The surface covered by this minibinder lay across the β-strands of a C1q domain-containing protein from Cypriniformes. It ran from a hydrophobic patch, past an arginine and its polar neighbors, to an exposed strand and the adjoining loop.

Target sequence: MFIAQKIAFSAGLLACGSGHTGPVDYKKTLEYKKVISNIGNAYDPDTGVFTAPVKGVYYFRFYAHSHSGNQMGVSLLKNTQVQVSVYFWKPTTNGNASNGVVLTLEPGDRVYTELWENCWVFDNERSYTSFSGFMIFPL

Starting binder sequence: SQKEETIKNLIILLIILLKEAYDDYKNFKDYKKKDKDPDEKVFVVYVDLMKMSDDEVFSFFIGDALANFLAVLKLFLDSQ

The two are predicted to dock like this:
């Protein structure tokens, strides 16, 4: 009997409370501390990094909430390479943006999101800013 | 079997991609209706959505979702 491996996670940015992350003058890996699910334990809330345990085709999505008052920019990276991003320049009201990507990963590949320098994101108990992913199929 | 599980995941992925694309389209439309600074820009990837018509925004989100799904389907079929 061959048992299919299941790998999936969803995490909100703030485990508790309400507020902004950033702005800071460096690129900051976002550590999504509110673990909603972590099947297969491939996501590490202490680092904010998903590490692929097996070769496969995976889907990732992130949401980023922006308040007016500063720009918002977030990228999703594979290892050191930017894959997809969202960006609000001079937002005048609150807004929500998201992006997603399908990635073929080797074991040990890292996927995470990064707040741009001089940008911010907002979160609260409703998990407006979140990061999720799952393996579609192993290769 | 692994093939059966993958087919289920592909169906789920298609549903997720289309729902997320429609939600993104709706969220952007609602954001755009608010009184805006004419210099404001909203980018997804490197596409400035504030410059697009409603039909172009819809096509962007739905088209991106379908392209992503077709890419995954091709990877699966090539792996058989």

The 80-residue binder laid its first helix across this surface, paired a short strand with target Tyr87 and Trp89, and brought its second helix against target Val57, Val102, Ile136 and Phe137. Each design was made from the current lead, initially the starting binder, and compared with it. All structures and effects on binding came from computation rather than experiment.

## Design 1: L10H

Variant L10H was predicted to be a severely compromised binder. Leu10, in the binder's first helix, had rested against target Ile136. The variant could not be placed reliably on the target, but a polar imidazole was probably a poor substitute for leucine in this hydrophobic setting.

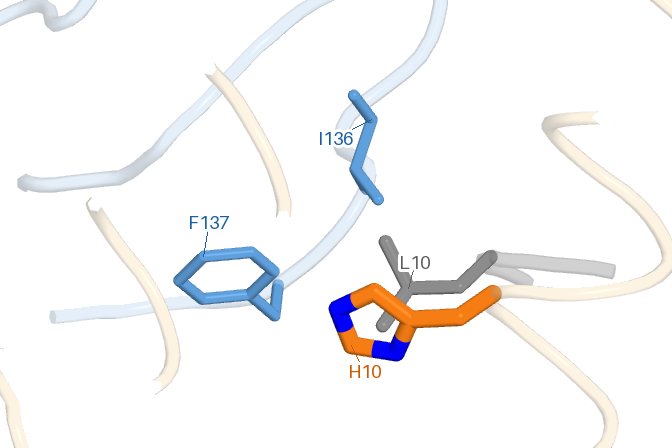
L10H is shown with the old side chain in gray, the new one in orange, and target Ile136 and Phe137 in blue. Dashes in these pictures mark polar contacts in a single prediction; the description keeps to bonds found in a majority of the models.

## Design 2: L17I

Under L17I, predicted affinity for the target went down. Leu17, farther along the first helix, had lain against target Tyr59, and no dependable arrangement emerged for isoleucine. Since the two side chains are isomers, the loss suggested a requirement for shape, with branching at the β-carbon fitting less well.

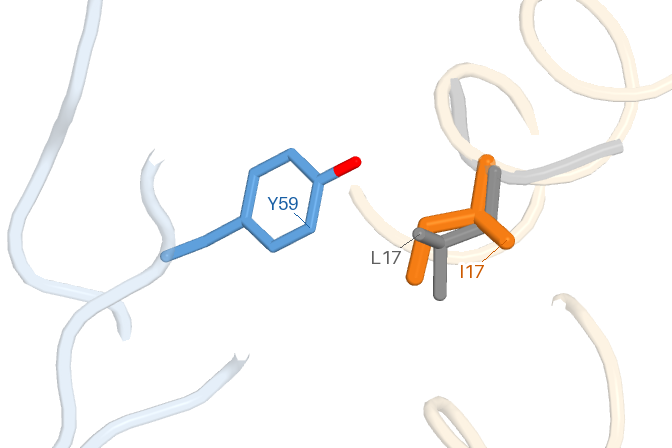
L17I is shown beside target Tyr59.

## Design 3: Q2Y+K36S

The Q2Y+K36S pair left modelled binding about as it was. At the start of the first helix, Tyr2 kept the contact of Gln2 with target Pro138, added a hydrogen bond to its backbone and reached target Phe2. In the binder's loop, Ser36 lost the hydrogen bond from lysine to target Thr93.

Elsewhere, binder Glu20 and Asp24 lost hydrogen bonds to target Tyr59 and Ser98, and binder Tyr31 left target Phe88. Gains and losses may have cancelled, and neither mutation was kept.

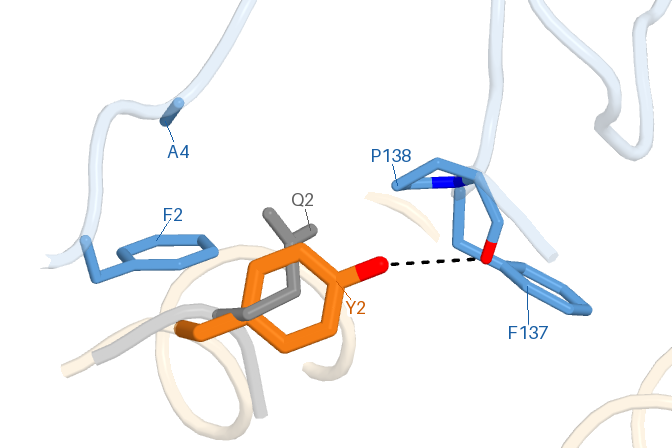
Q2Y is shown with target Phe2, Ala4, Phe137 and Pro138.

## Design 4: F43W

After F43W, computed binding remained comparable. In the binder's strand, both residues leaned on target Tyr87 and hydrogen-bonded to it backbone to backbone. The larger ring found no new partner, and the current lead was unchanged.

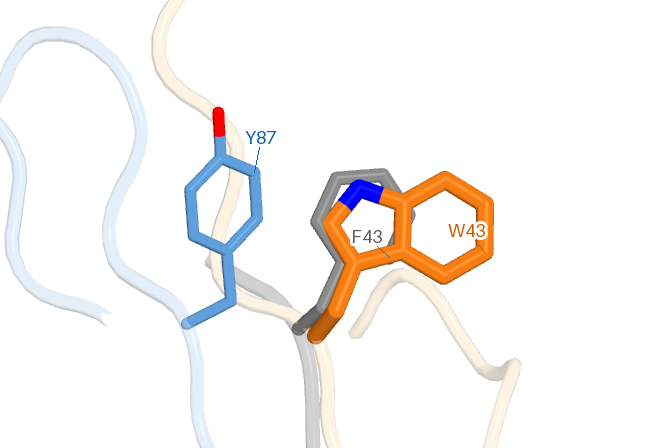
F43W is shown beside target Tyr87.

## Design 5: L17V

Variant L17V behaved in the model as a much poorer binder. No trustworthy placement showed what became of the contact between binder Leu17 and target Tyr59. Valine is β-branched like isoleucine but shorter, so lost reach may have compounded an awkward shape.

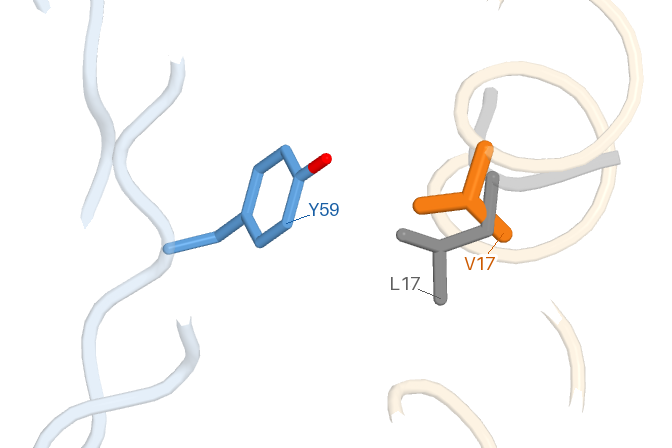
L17V is shown with target Tyr59.

## Design 6: Q2A+F76D

Under Q2A+F76D, expected affinity fell. Binder Gln2 had contacted target Pro138, while Phe76, in the second helix, had met target Phe137. The variant's contacts were uncertain. Trading an aromatic ring for a charge was a plausible cause, although this design alone could not separate the mutations.

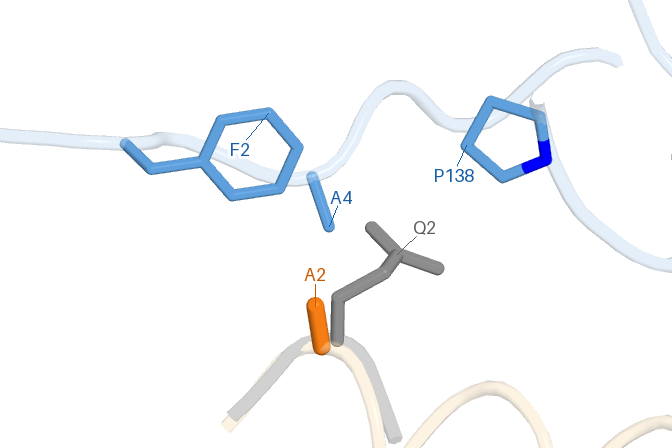
Q2A is shown with target Phe2, Ala4 and Pro138.

## Design 7: L17D

The predicted effect of L17D was to weaken binding greatly. A short carboxylate replaced the binder leucine that had covered target Tyr59, and the complex could not be modelled with confidence. Aspartate is costly to bury and unfavorable within a helix, and either property could have contributed.

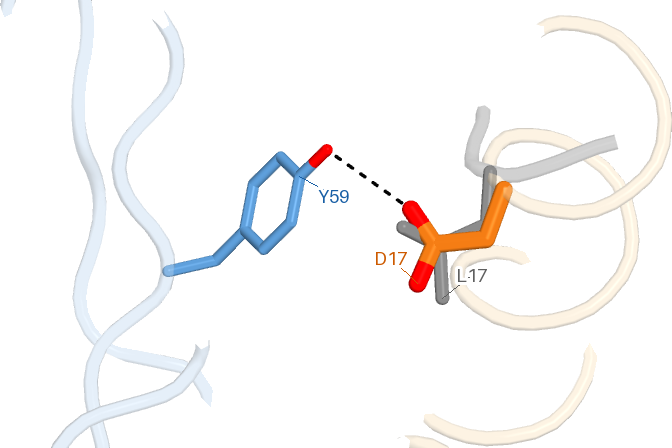
L17D is shown next to target Tyr59.

## Design 8: F76D

After F76D alone, computed binding deteriorated sharply. The aspartate's position was unresolved, but the result implied that target Phe137 needed a nonpolar partner such as binder Phe76. This mutation was enough to account for a loss in design 6, though the contacts did not explain why that loss was milder.

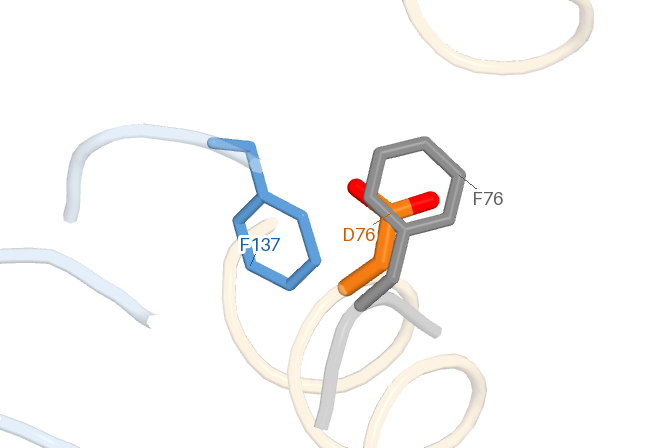
F76D is shown beside target Phe137.

## Design 9: L75E

Variant L75E was modelled as a compromised binder. Leu75, in the second helix, had sat against target Val57, and the variant had no well-defined bound structure. A carboxylate was presumably hard to accommodate beside the hydrophobic patch.

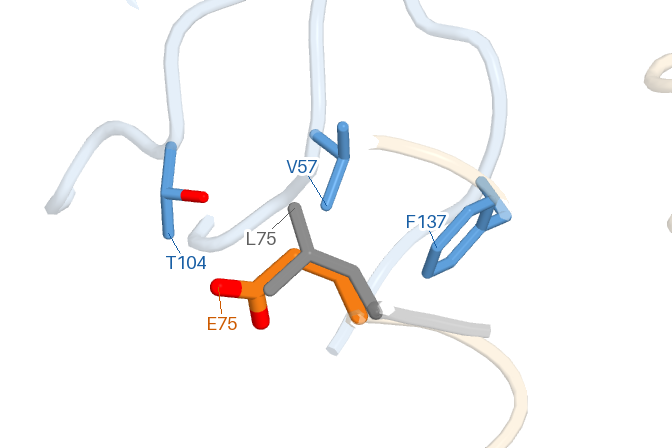
L75E is shown with target Val57, Thr104 and Phe137.

## Design 10: A71I

Under A71I, predicted affinity held steady. Ala71, in the second helix, had made no persistent contact with the target, and isoleucine only grazed target Val102. The added bulk apparently buried too little surface to matter, and the starting binder remained the current lead.

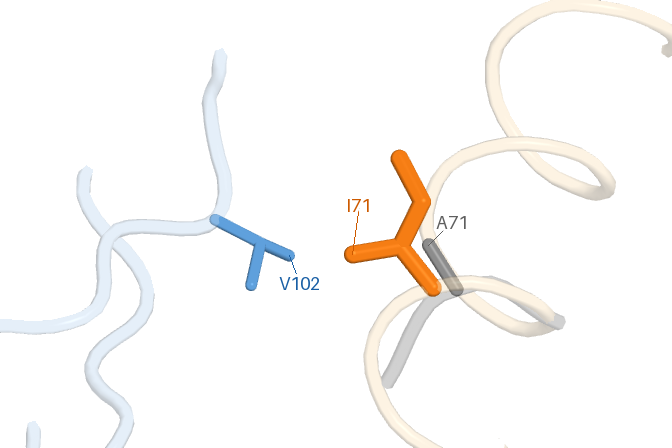
A71I is shown near target Val102.

## Design 11: V72A

The computed effect of V72A was to strengthen binding greatly. In the second helix, Val72 had pressed against target Val102 and Ile136, whereas alanine retained only Val102.

A lost contact did not itself explain the gain. Valine may have crowded a close approach between helix and sheet, and alanine also favors helical structure. This variant became the current lead.

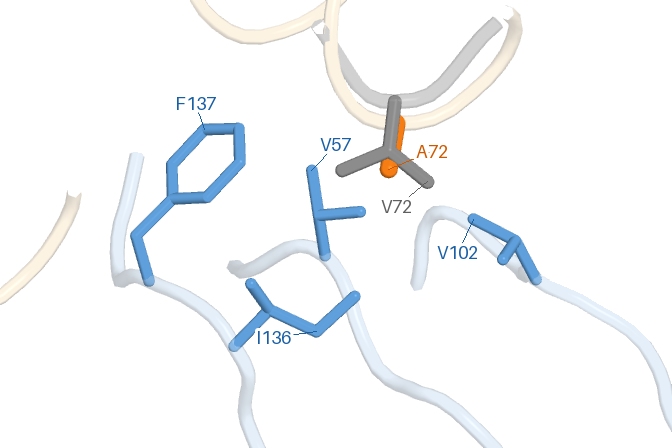
V72A is shown among target Val57, Val102, Ile136 and Phe137.

## Design 12: D24T+K41L

After D24T+K41L, modelled binding deteriorated severely. Asp24, in the first helix, had formed a salt bridge with target Arg61 and a hydrogen bond with target Ser98, and threonine kept neither. Lys41, in the binder's strand, had lain along target Trp89 and paired with its backbone, whereas leucine merely brushed target Phe88.

Binder Tyr31 also lost its hold on target Phe88, Asn94 and Gly95. A new hydrogen bond from binder Glu20 to target Tyr63, and packing of binder Glu40 against target Thr92, did not compensate. The disruption seemed to extend across this side of the interface and could not be assigned to either mutation alone. Neither was kept.

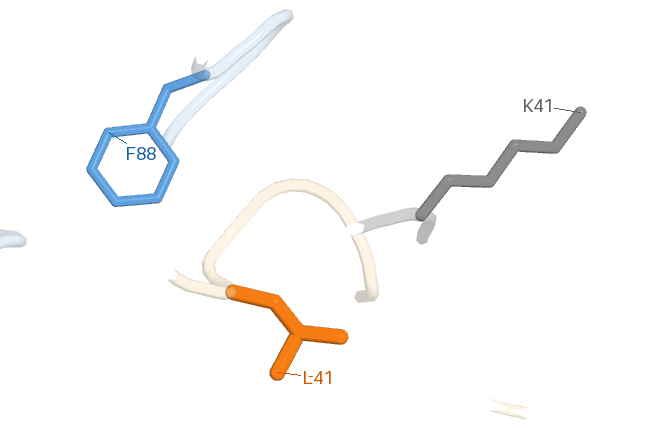
K41L is shown near target Phe88, with the old binder superimposed on the new pose.

## Design 13: Y46G+L75A

Variant Y46G+L75A was predicted to be an improved binder. Neither tyrosine nor glycine at binder loop position 46 engaged the target steadily. Ala75 exchanged leucine's packing against target Val57 for glancing contacts with target Val57, Thr104, Phe137 and Leu139.

Binder Asn27 and Asn68 gained hydrogen bonds to the backbones of target Asn96 and Gly100, respectively. Asn68 also met target Val101, while binder Leu10 left target Ile136. Smaller side chains may have let the binder settle differently, but their separate contributions were unknown. Both mutations joined V72A in the current lead.

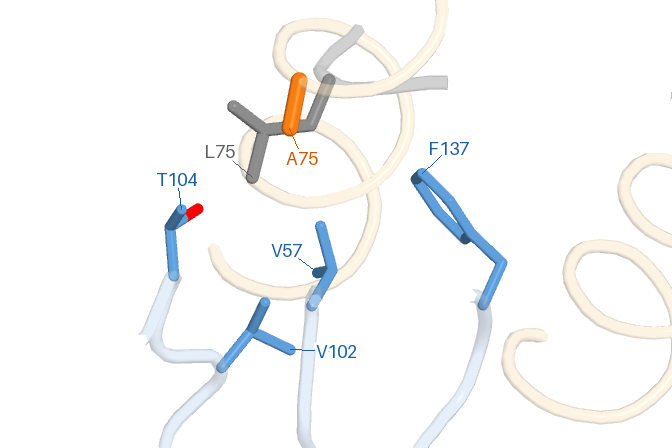
L75A is shown with target Val57, Val102, Thr104 and Phe137.

## Design 14: V45N

Under V45N, expected affinity went up. Val45, in the loop after the binder's strand, had only skimmed target Val84, Ser85 and Asn99. Asparagine settled against Val84, bonded to the Ser85 backbone through both its main chain and its side chain, and hydrogen-bonded to Asn99. The amide probably suited these polar groups better than valine did, helping to extend the strand pairing.

Binder Leu10 gained contact with target Phe137, and binder Glu40 packed against target Thr92 as binder Asp37 ceased to. V45N was carried into the current lead.

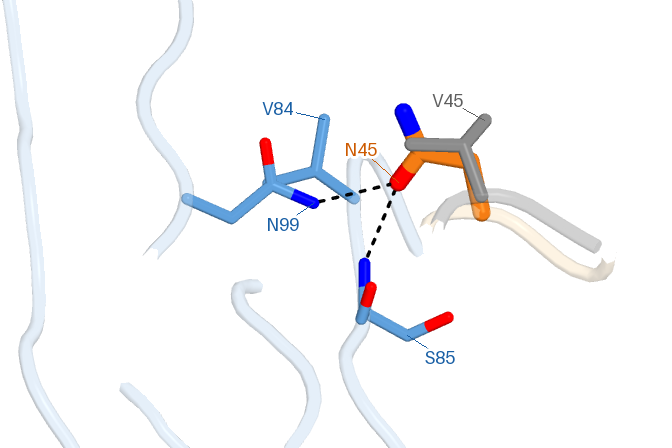
V45N is shown with target Val84, Ser85 and Asn99.

## Design 15: F43M+G46Q

Together, F43M+G46Q left predicted binding essentially unchanged. Binder Met43 preserved both the backbone pairing and the side-chain contact with target Tyr87. Binder Gly46 had made faint contact with target Ser85 in the current lead, and glutamine found no lasting partner. Little seemed to depend on that contact, or on the one between binder Leu10 and target Phe137, which also lapsed. Neither mutation was retained.

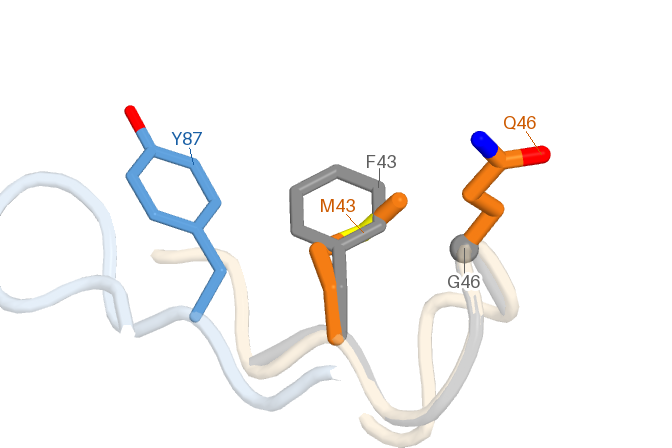
F43M+G46Q is shown with target Tyr87.

## Design 16: F43V

After F43V, computed binding remained comparable, and the current lead stood. Like phenylalanine, binder Val43 lay against target Tyr87 and hydrogen-bonded to its backbone. The position apparently needed strand pairing more than an aromatic ring.

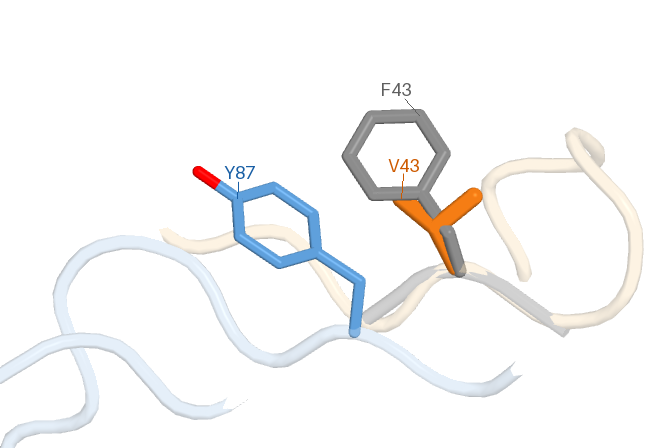
F43V is shown beside target Tyr87.

## What the predictions favored

The best binder overall was design 14, which carried V45N+Y46G+V72A+L75A. It was predicted to bind far better than the starting binder, with a confidently modelled interface.

Final binder sequence: SQKEETIKNLIILLIILLKEAYDDYKNFKDYKKKDKDPDEKVFVNGVDLMKMSDDEVFSFFIGDALANFLAALKAFLDSQ

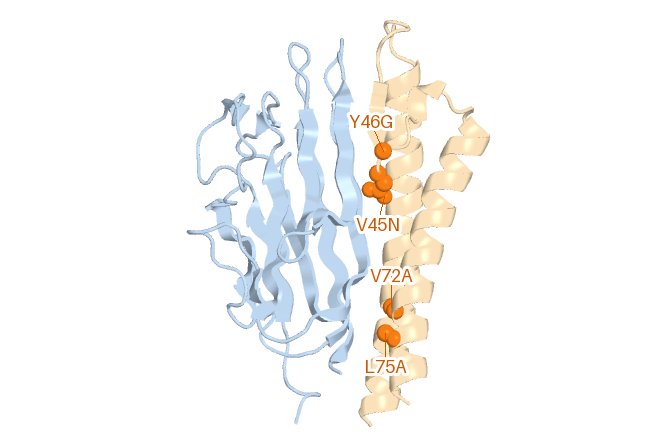
The whole final complex is shown with the target in pale blue, the binder in pale orange, and side chains that differ from the start as orange spheres.

The predictions favored a hydrophobic face with carefully distributed bulk. Binder Leu17 suited target Tyr59 better than isoleucine, valine or aspartate did, while Leu10 and Phe76 supplied nonpolar partners around target Ile136 and Phe137. Alanine was preferred at binder position 72, opposite target Val102, and was favorable at 75, at least alongside Y46G.

Around this face, the favored binder joined its acidic Glu20 and Asp24 to target Arg61 and rested Tyr31 against target Phe88 and the nearby loop. It paired the backbones of positions 41 and 43 with target Trp89 and Tyr87, and offered the Asn45 amide to target Ser85 and Asn99. Binder position 43 accepted hydrophobic side chains from valine to tryptophan, and extra bulk at 71 brought no advantage. The predictions disfavored histidine at binder position 10, β-branching at 17, carboxylates at 17, 75 or 76, and the combined D24T+K41L exchange.